# Side-chain substitutions in a minibinder against a MarR-family regulator

The target was a MarR-family DNA-binding transcriptional regulator from Hyphomicrobiales: MTRECNNSMLRRASRMLGQVYDDALAPSGLRATQFGLLAQIDIMREPALRELAAEMVMDLSALGHTLKPLIRDGYVALVPDKKDRRVKHVTLTKAGRKKLEQTSKLWADAQRRFEKTFGDKRAADLRAVLEELSSEDFRKAFTGGS

The starting design was a 72-residue minibinder: SFKELLEESSVEEIAALAPQFSDDELLELQEAAKALIWAIYKAQGDSSLLNPESIKFKEQWDILHDEYNARQ

Co-folded model of the target and the binder:
């Protein structure tokens, strides 16, 4: 893996930080990606699958794979749209909301430890850079607007 | 405005008022609650999960959503 490739360095950091957060959340039984997905569903209040996928920067296939164990374990349910049954929405079950609440406390501790270690302003600057890199504006600028 | 009503009301007050709203008003209030939750999220990121005001709006949304669905 090259240390000058922007993509490779970002993916390396993601894997390491993912392990760190997975360890922090382990008492809840959720992985960091699962926590993130439950939190996003909760914030969006019963989003359509395409809406959730877009916000998470995931294709529907990847989203489906991530949702499958959460549905199996009873944390998430799919519900059809009332007007167009081809459209599926995602909701947290009561068990999912309880799990999210428990995990959020572990996450908050992990966030405090990250910010203490890395620096509050540096952490905020990092999030701003990552938001830019995941934006549609960046994608269009990188690819020439086509 | 419906956003102002949610901002000024407790969860218990919205629970008491929910049966009084029309179906259209319940839908508008649900959208107002979502907009308030989203605004806090855009300002605070994932820290909003622990913000008491966001939690209040989520609980208000739940009440309005349940009332609407019970009528269908």
């Amino acid at each position: 893996m090259t240390r000058e490739c922007n993509n490779s360095m970002l993916r390396r950091a993601s894997r390491m930080l993912g392990q760190v957060y997975d360890d922090a959340l382990a008492p809840s039984g959720l992985r960091a990606t699962q926590f993130g997905l439950l939190a996003q569903i909760d914030i969006m209040r019963e989003p359509a699958l395409r809406e959730l996928a877009a916000e998470m920067v995931m294709d529907l296939s990847a989203l489906g794979h991530t949702l499958k164990p959460l549905i199996r374990d009873g944390y998430v349910a799919l519900v059809p749209d009332k007007k167009d049954r081809r459209v599926k929405h995602v909701t947290l079950t009561k068990a999912g909301r309880k799990k999210l609440e428990q995990t959020s406390k572990l996450w908050a501790d992990a966030q405090r430890r990250f910010e203490k270690t890395f620096g509050d302003k540096r952490a905020a600057d990092l999030r701003a850079v990552l938001e830019e890199l995941s934006s549609e504006d960046f994608r269009k600028a990188f690819t020439g607007g086509s | 405005s419906f956003k102002e009503l949610l901002e000024e009301s407790s969860v218990e007050e919205i629970a008491a008022l929910a049966p009084q709203f029309s179906d259209d008003e319940l839908l508008e209030l649900q959208e107002a609650a979502k907009a308030l939750i989203w605004a806090i999220y855009k300002a605070q990121g994932d820290s909003s999960l622990l913000n008491p005001e966001s939690i209040k709006f989520k609980e208000q949304w739940d009440i309005l959503h349940d009332e609407y669905n019970a009528r269908q």

The site lay around the end of a target helix, bearing A39, D42 and I43, and the following loop, bearing R45 and E46. Binder helices 3 and 4 gathered around target I43, while helix 5 ran past the loop and reached target K82 and R97. All structures and binding effects described here were computed rather than measured, and however reasonable they seem, they remain predictions. Each mutant was made from the best design so far and compared with it.

1. The substitution L50→F replaced a leucine in binder helix 4 that only grazed target S104, W107 and A108. The mutant was predicted to bind more tightly and became the best design so far. The phenylalanine rested against all of these residues, probably because its larger, flat ring filled space that leucine had left open.

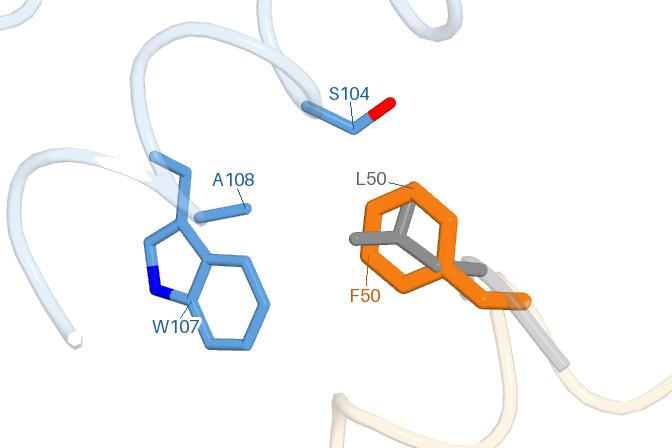
L50→F beside target S104, W107 and A108, with the old side chain in gray, the new one in orange and target residues in blue. Each close-up shows one of several predicted models, with close polar atoms joined by dashes; the description keeps to bonds found in a majority of the models.

2. In binder helix 5, K58→R changed a lysine that lay against target D42 and R45, forming a salt bridge to the former and a backbone hydrogen bond to the latter. Computed binding went down, and lysine was retained. Arginine preserved both polar interactions but lost the packing against D42, suggesting that its broad guanidinium group fitted less well.

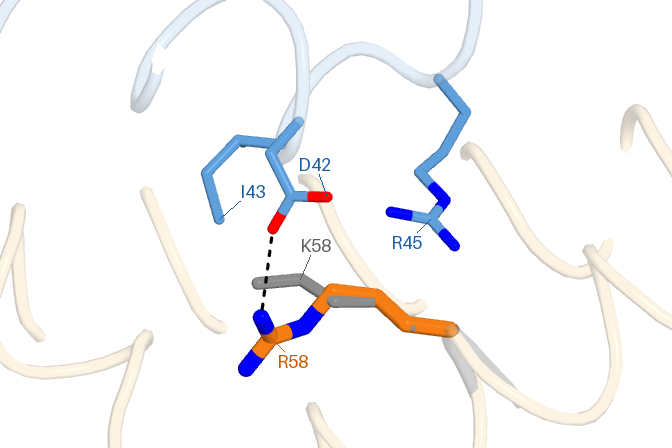
K58→R with target D42, I43 and R45.

3. Binder N69, which hydrogen-bonded to target K82, was the site of N69→D. The substitution was predicted to be neutral and was not kept. Aspartate made a salt bridge to the same lysine, but the added attraction may have been offset by the cost of drawing charged groups away from water.

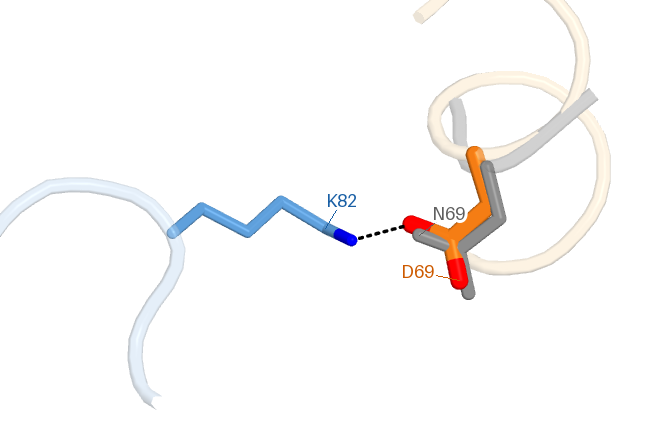
N69→D with target K82.

4. The substitution D46→F altered an aspartate in binder helix 4 that lay against target W107. It was strongly favored by the calculation and was carried forward. The ring kept that contact and also reached target F35, G36, A39 and I43, while binder F50 gained contact with target K105. A charged group had given way to a hydrophobic one on a largely nonpolar surface, which probably accounted for the gain.

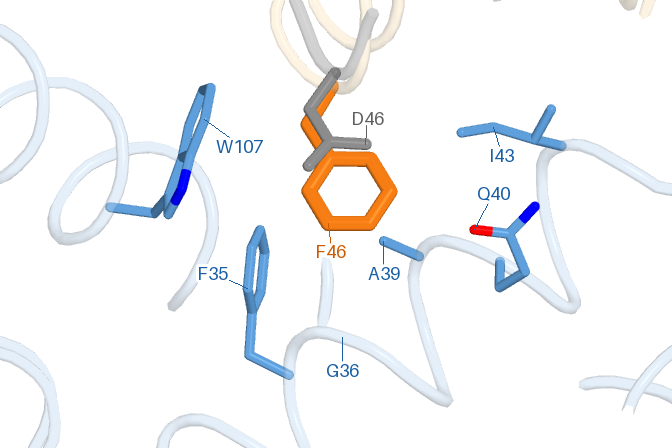
D46→F with target F35, G36, A39, Q40, I43 and W107.

5. In binder helix 3, Q30→M replaced a glutamine with no persistent target contact. Computed binding was essentially unchanged, so glutamine stayed. Methionine found no lasting partner either, and its hydrophobicity presumably offered little at that distance from the target.

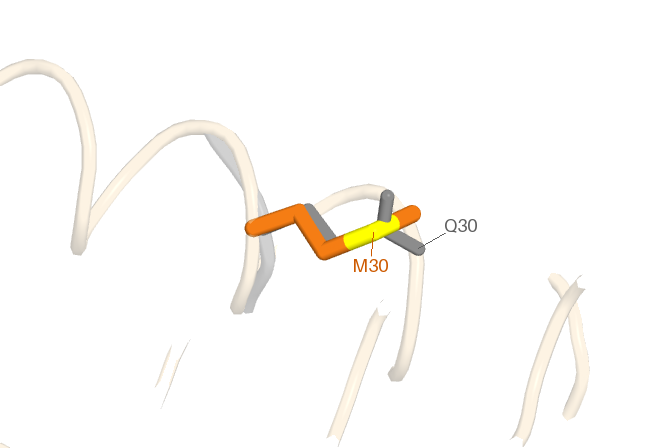
Q30→M, with no target residue near enough to be drawn.

6. The substitution S48→M lengthened a side chain in binder helix 4 that had only brushed target I43. It was predicted to impair binding and was discarded. Methionine settled against I43, but neighboring binder L49 lost its contacts with target I43 and L100. The new contact seemed to have come at the expense of more useful ones.

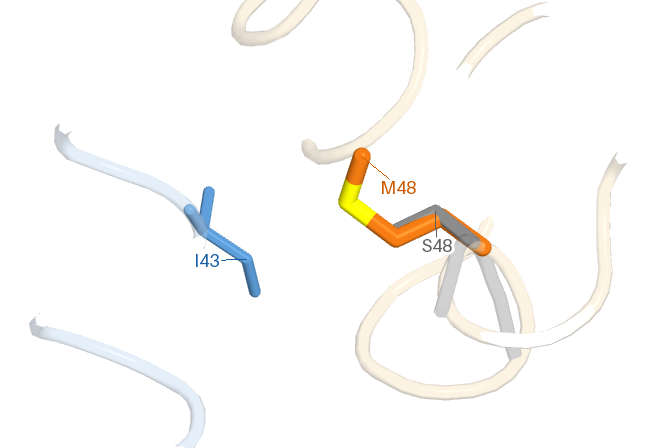
S48→M with target I43.

7. In binder helix 1, E7→K reversed the charge of a residue that had no stable contact with the target. Computed binding went up, and the substitution was kept. Lysine made no stable contact either, so the contacts did not explain the result. An effect on overall charge or on the binder's own fold was possible.

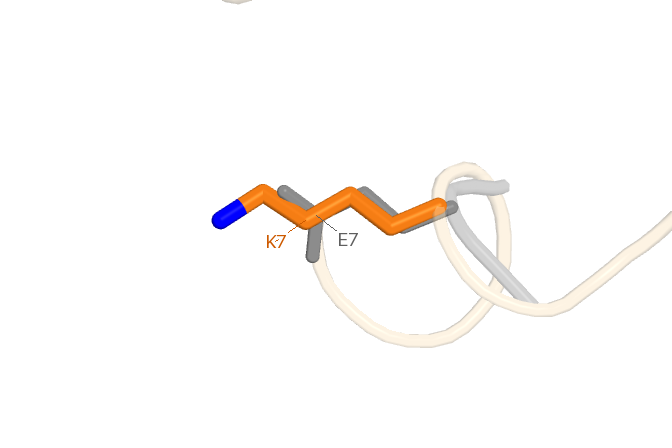
E7→K, with no target residue within drawing range.

8. The substitution F50→W enlarged the binder ring that rested on target S104, W107 and A108. This mutant was predicted to bind much more weakly and was set aside. Tryptophan touched the same residues, but binder L49 lost a contact with target F35. The indole may have been too bulky to fit without disturbing the adjacent packing.

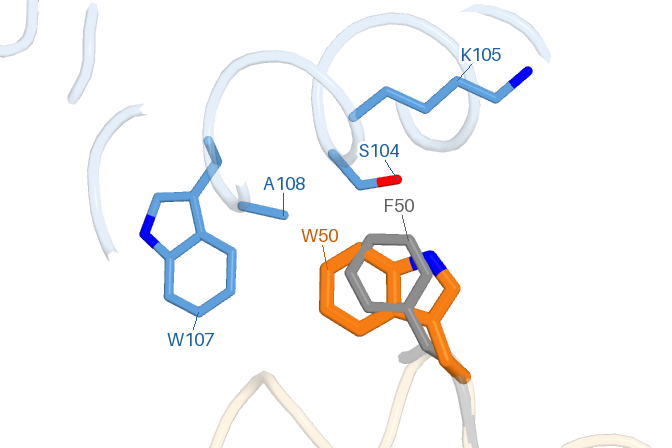
F50→W with target S104, K105, W107 and A108.

9. Binder L49 lay against target F35, I43 and L100 before the substitution L49→K. The change was predicted to be strongly deleterious, and leucine was retained. Lysine held no steady contact, and the losses spread: binder I37 parted from target R45, binder F46 parted from target G36, and binder Y41 lost a hydrogen bond to target Q40. The nonpolar patch probably could not accommodate a charge, forcing the binder to shift.

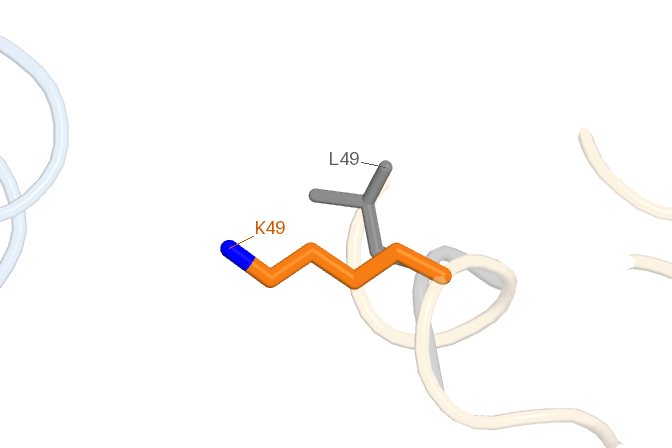
L49→K, with the old binder laid onto the new pose and no target residue close enough to be drawn.

10. The substitution F50→L restored the binder's original residue in place of the ring contacting target S104, W107 and A108. It was disfavored by the calculation, so phenylalanine stayed. Leucine only skimmed S104 and A108. Elsewhere, binder L49 gained contact with target A39, and binder W38 lost contact with target M44. The ring's fuller packing apparently still mattered with binder F46 and K7 present.

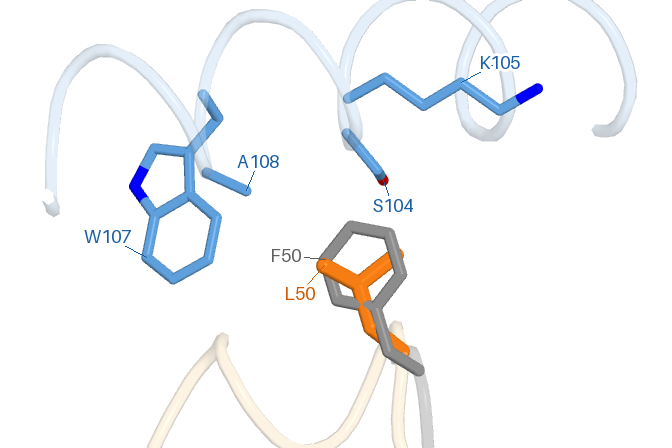
F50→L with target S104, K105, W107 and A108.

11. In binder helix 5, W61→E replaced a tryptophan that lay across target loop residues R45 and E46. Computed binding fell, and the mutant was dropped. Glutamate formed a salt bridge with R45 but did not reproduce the packing. Broad coverage of this loop appeared to be worth more than an added ion pair, even though the loop residues were charged.

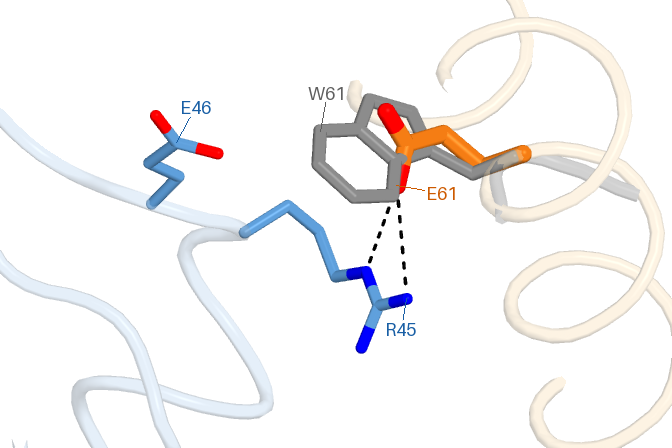
W61→E with target R45 and E46.

12. The substitution Y68→F removed the hydroxyl from a binder tyrosine that leaned on target K82. The predicted effect was neutral, and tyrosine remained. Phenylalanine made the same contact, implying that the hydroxyl contributed little.

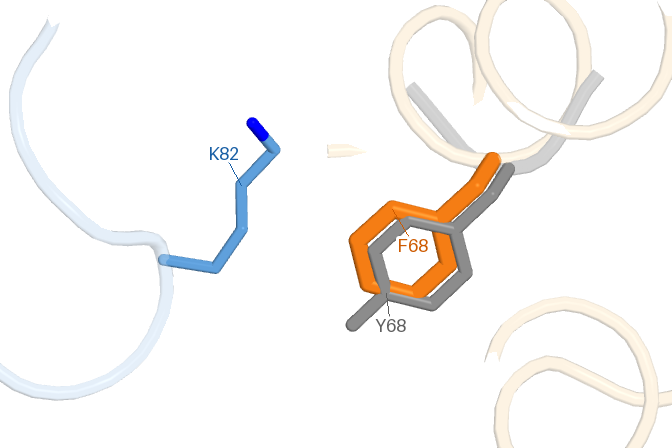
Y68→F with target K82.

13. In binder helix 3, W38→R exchanged a tryptophan that contacted target I43, M44 and E55. The calculation neither favored nor disfavored the mutant, and it was not adopted. Arginine gave up the packing and formed a salt bridge with E55, which may have roughly repaid the loss.

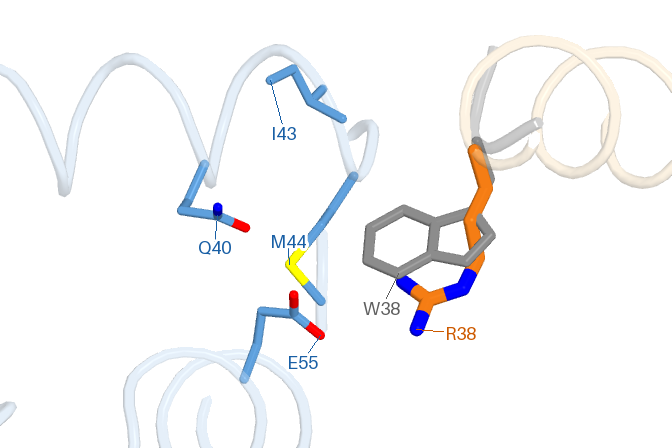
W38→R with target Q40, I43, M44 and E55.

14. The substitution F50→Y added a hydroxyl to the binder ring lying on target S104, W107 and A108. Weaker binding was predicted, and phenylalanine was kept. Tyrosine hydrogen-bonded to target S104 and to the backbone of target S104 and K105. It still lay against S104 and A108, but no longer against W107. The new bonds probably failed to compensate for burying a polar group and losing the aromatic contact.

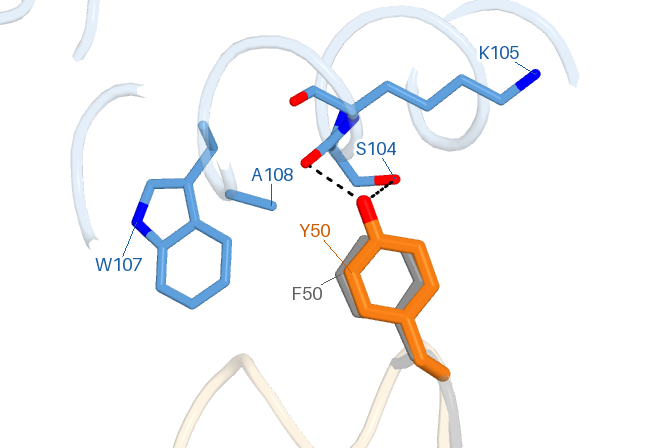
F50→Y with target S104, K105, W107 and A108.

15. Binder D62 formed salt bridges with target R45 and R97, and D62→Q removed its charge. Computed binding stayed about level, and the substitution was not carried forward. Glutamine made only glancing contact with R45. The salt bridges thus seemed to give little net benefit, perhaps because water solvated the arginines nearly as well.

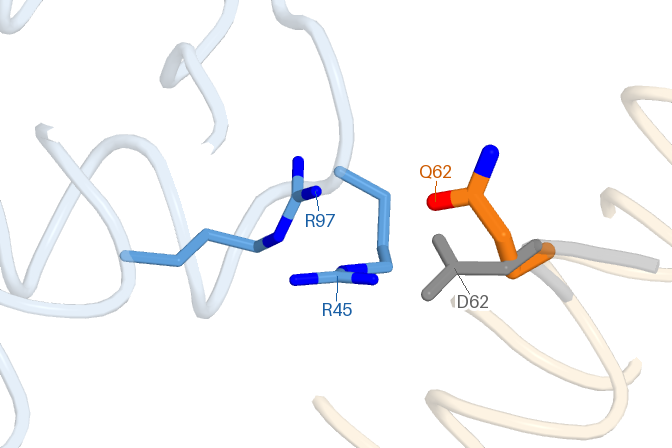
D62→Q with target R45 and R97.

16. In binder helix 3, I37→F replaced an isoleucine nestled against target I43 and R45. The substitution was predicted to impair binding severely and was rejected. The mutant could not be placed on the target with confidence, so no new contacts could be assigned. One possibility was that the rigid ring could not fit the space occupied by the smaller, branched isoleucine.

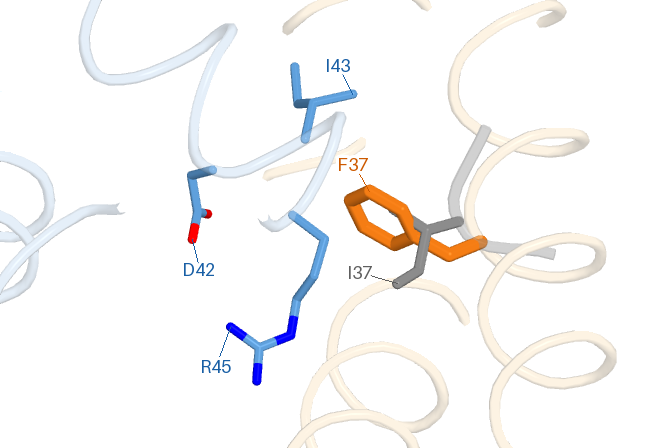
I37→F with target D42, I43 and R45.

The best design overall was mutant 7, which combined E7→K, D46→F and L50→F. It was predicted to bind far more tightly than the starting design, and its interface was modelled with confidence.

Its sequence was: SFKELLKESSVEEIAALAPQFSDDELLELQEAAKALIWAIYKAQGFSSLFNPESIKFKEQWDILHDEYNARQ

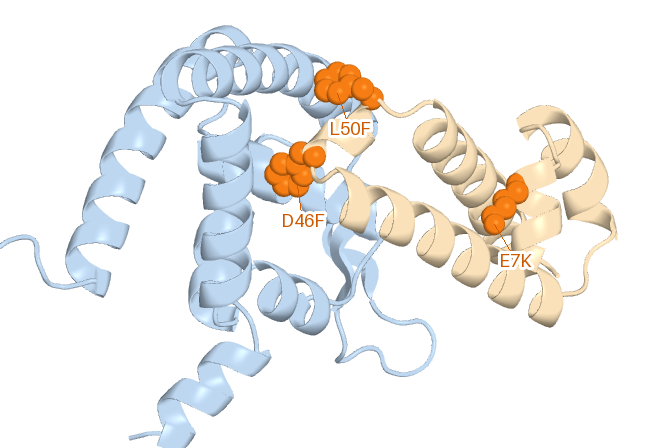
The whole final complex, with the target in pale blue, the binder in pale orange and the side chains that differ from the start as orange spheres.

Taken together, the predictions favored a binder whose helix 4 presented well-fitted hydrophobic side chains to the target's helical surface. At binder position 46, this meant phenylalanine spanning target F35, G36, A39, I43 and W107. At position 49, it meant retaining leucine against target F35, I43 and L100. At position 50, facing target S104, W107 and A108, phenylalanine was preferred to the smaller leucine, the larger tryptophan and the more polar tyrosine.

Around target D42 to E46, the calculation favored keeping the binder's compact I37, slender and positively charged K58, and broad aromatic W61. Binder positions 30, 38, 62, 68 and 69 each tolerated the one alternative tried, and lysine at position 7 was favored without any steady contact. The changes to avoid, by these predictions, were a charge at position 49, extra bulk at 37 or 48, a ring larger than phenylalanine at 50, and trading the packing at 50 or 61 for polar bonds.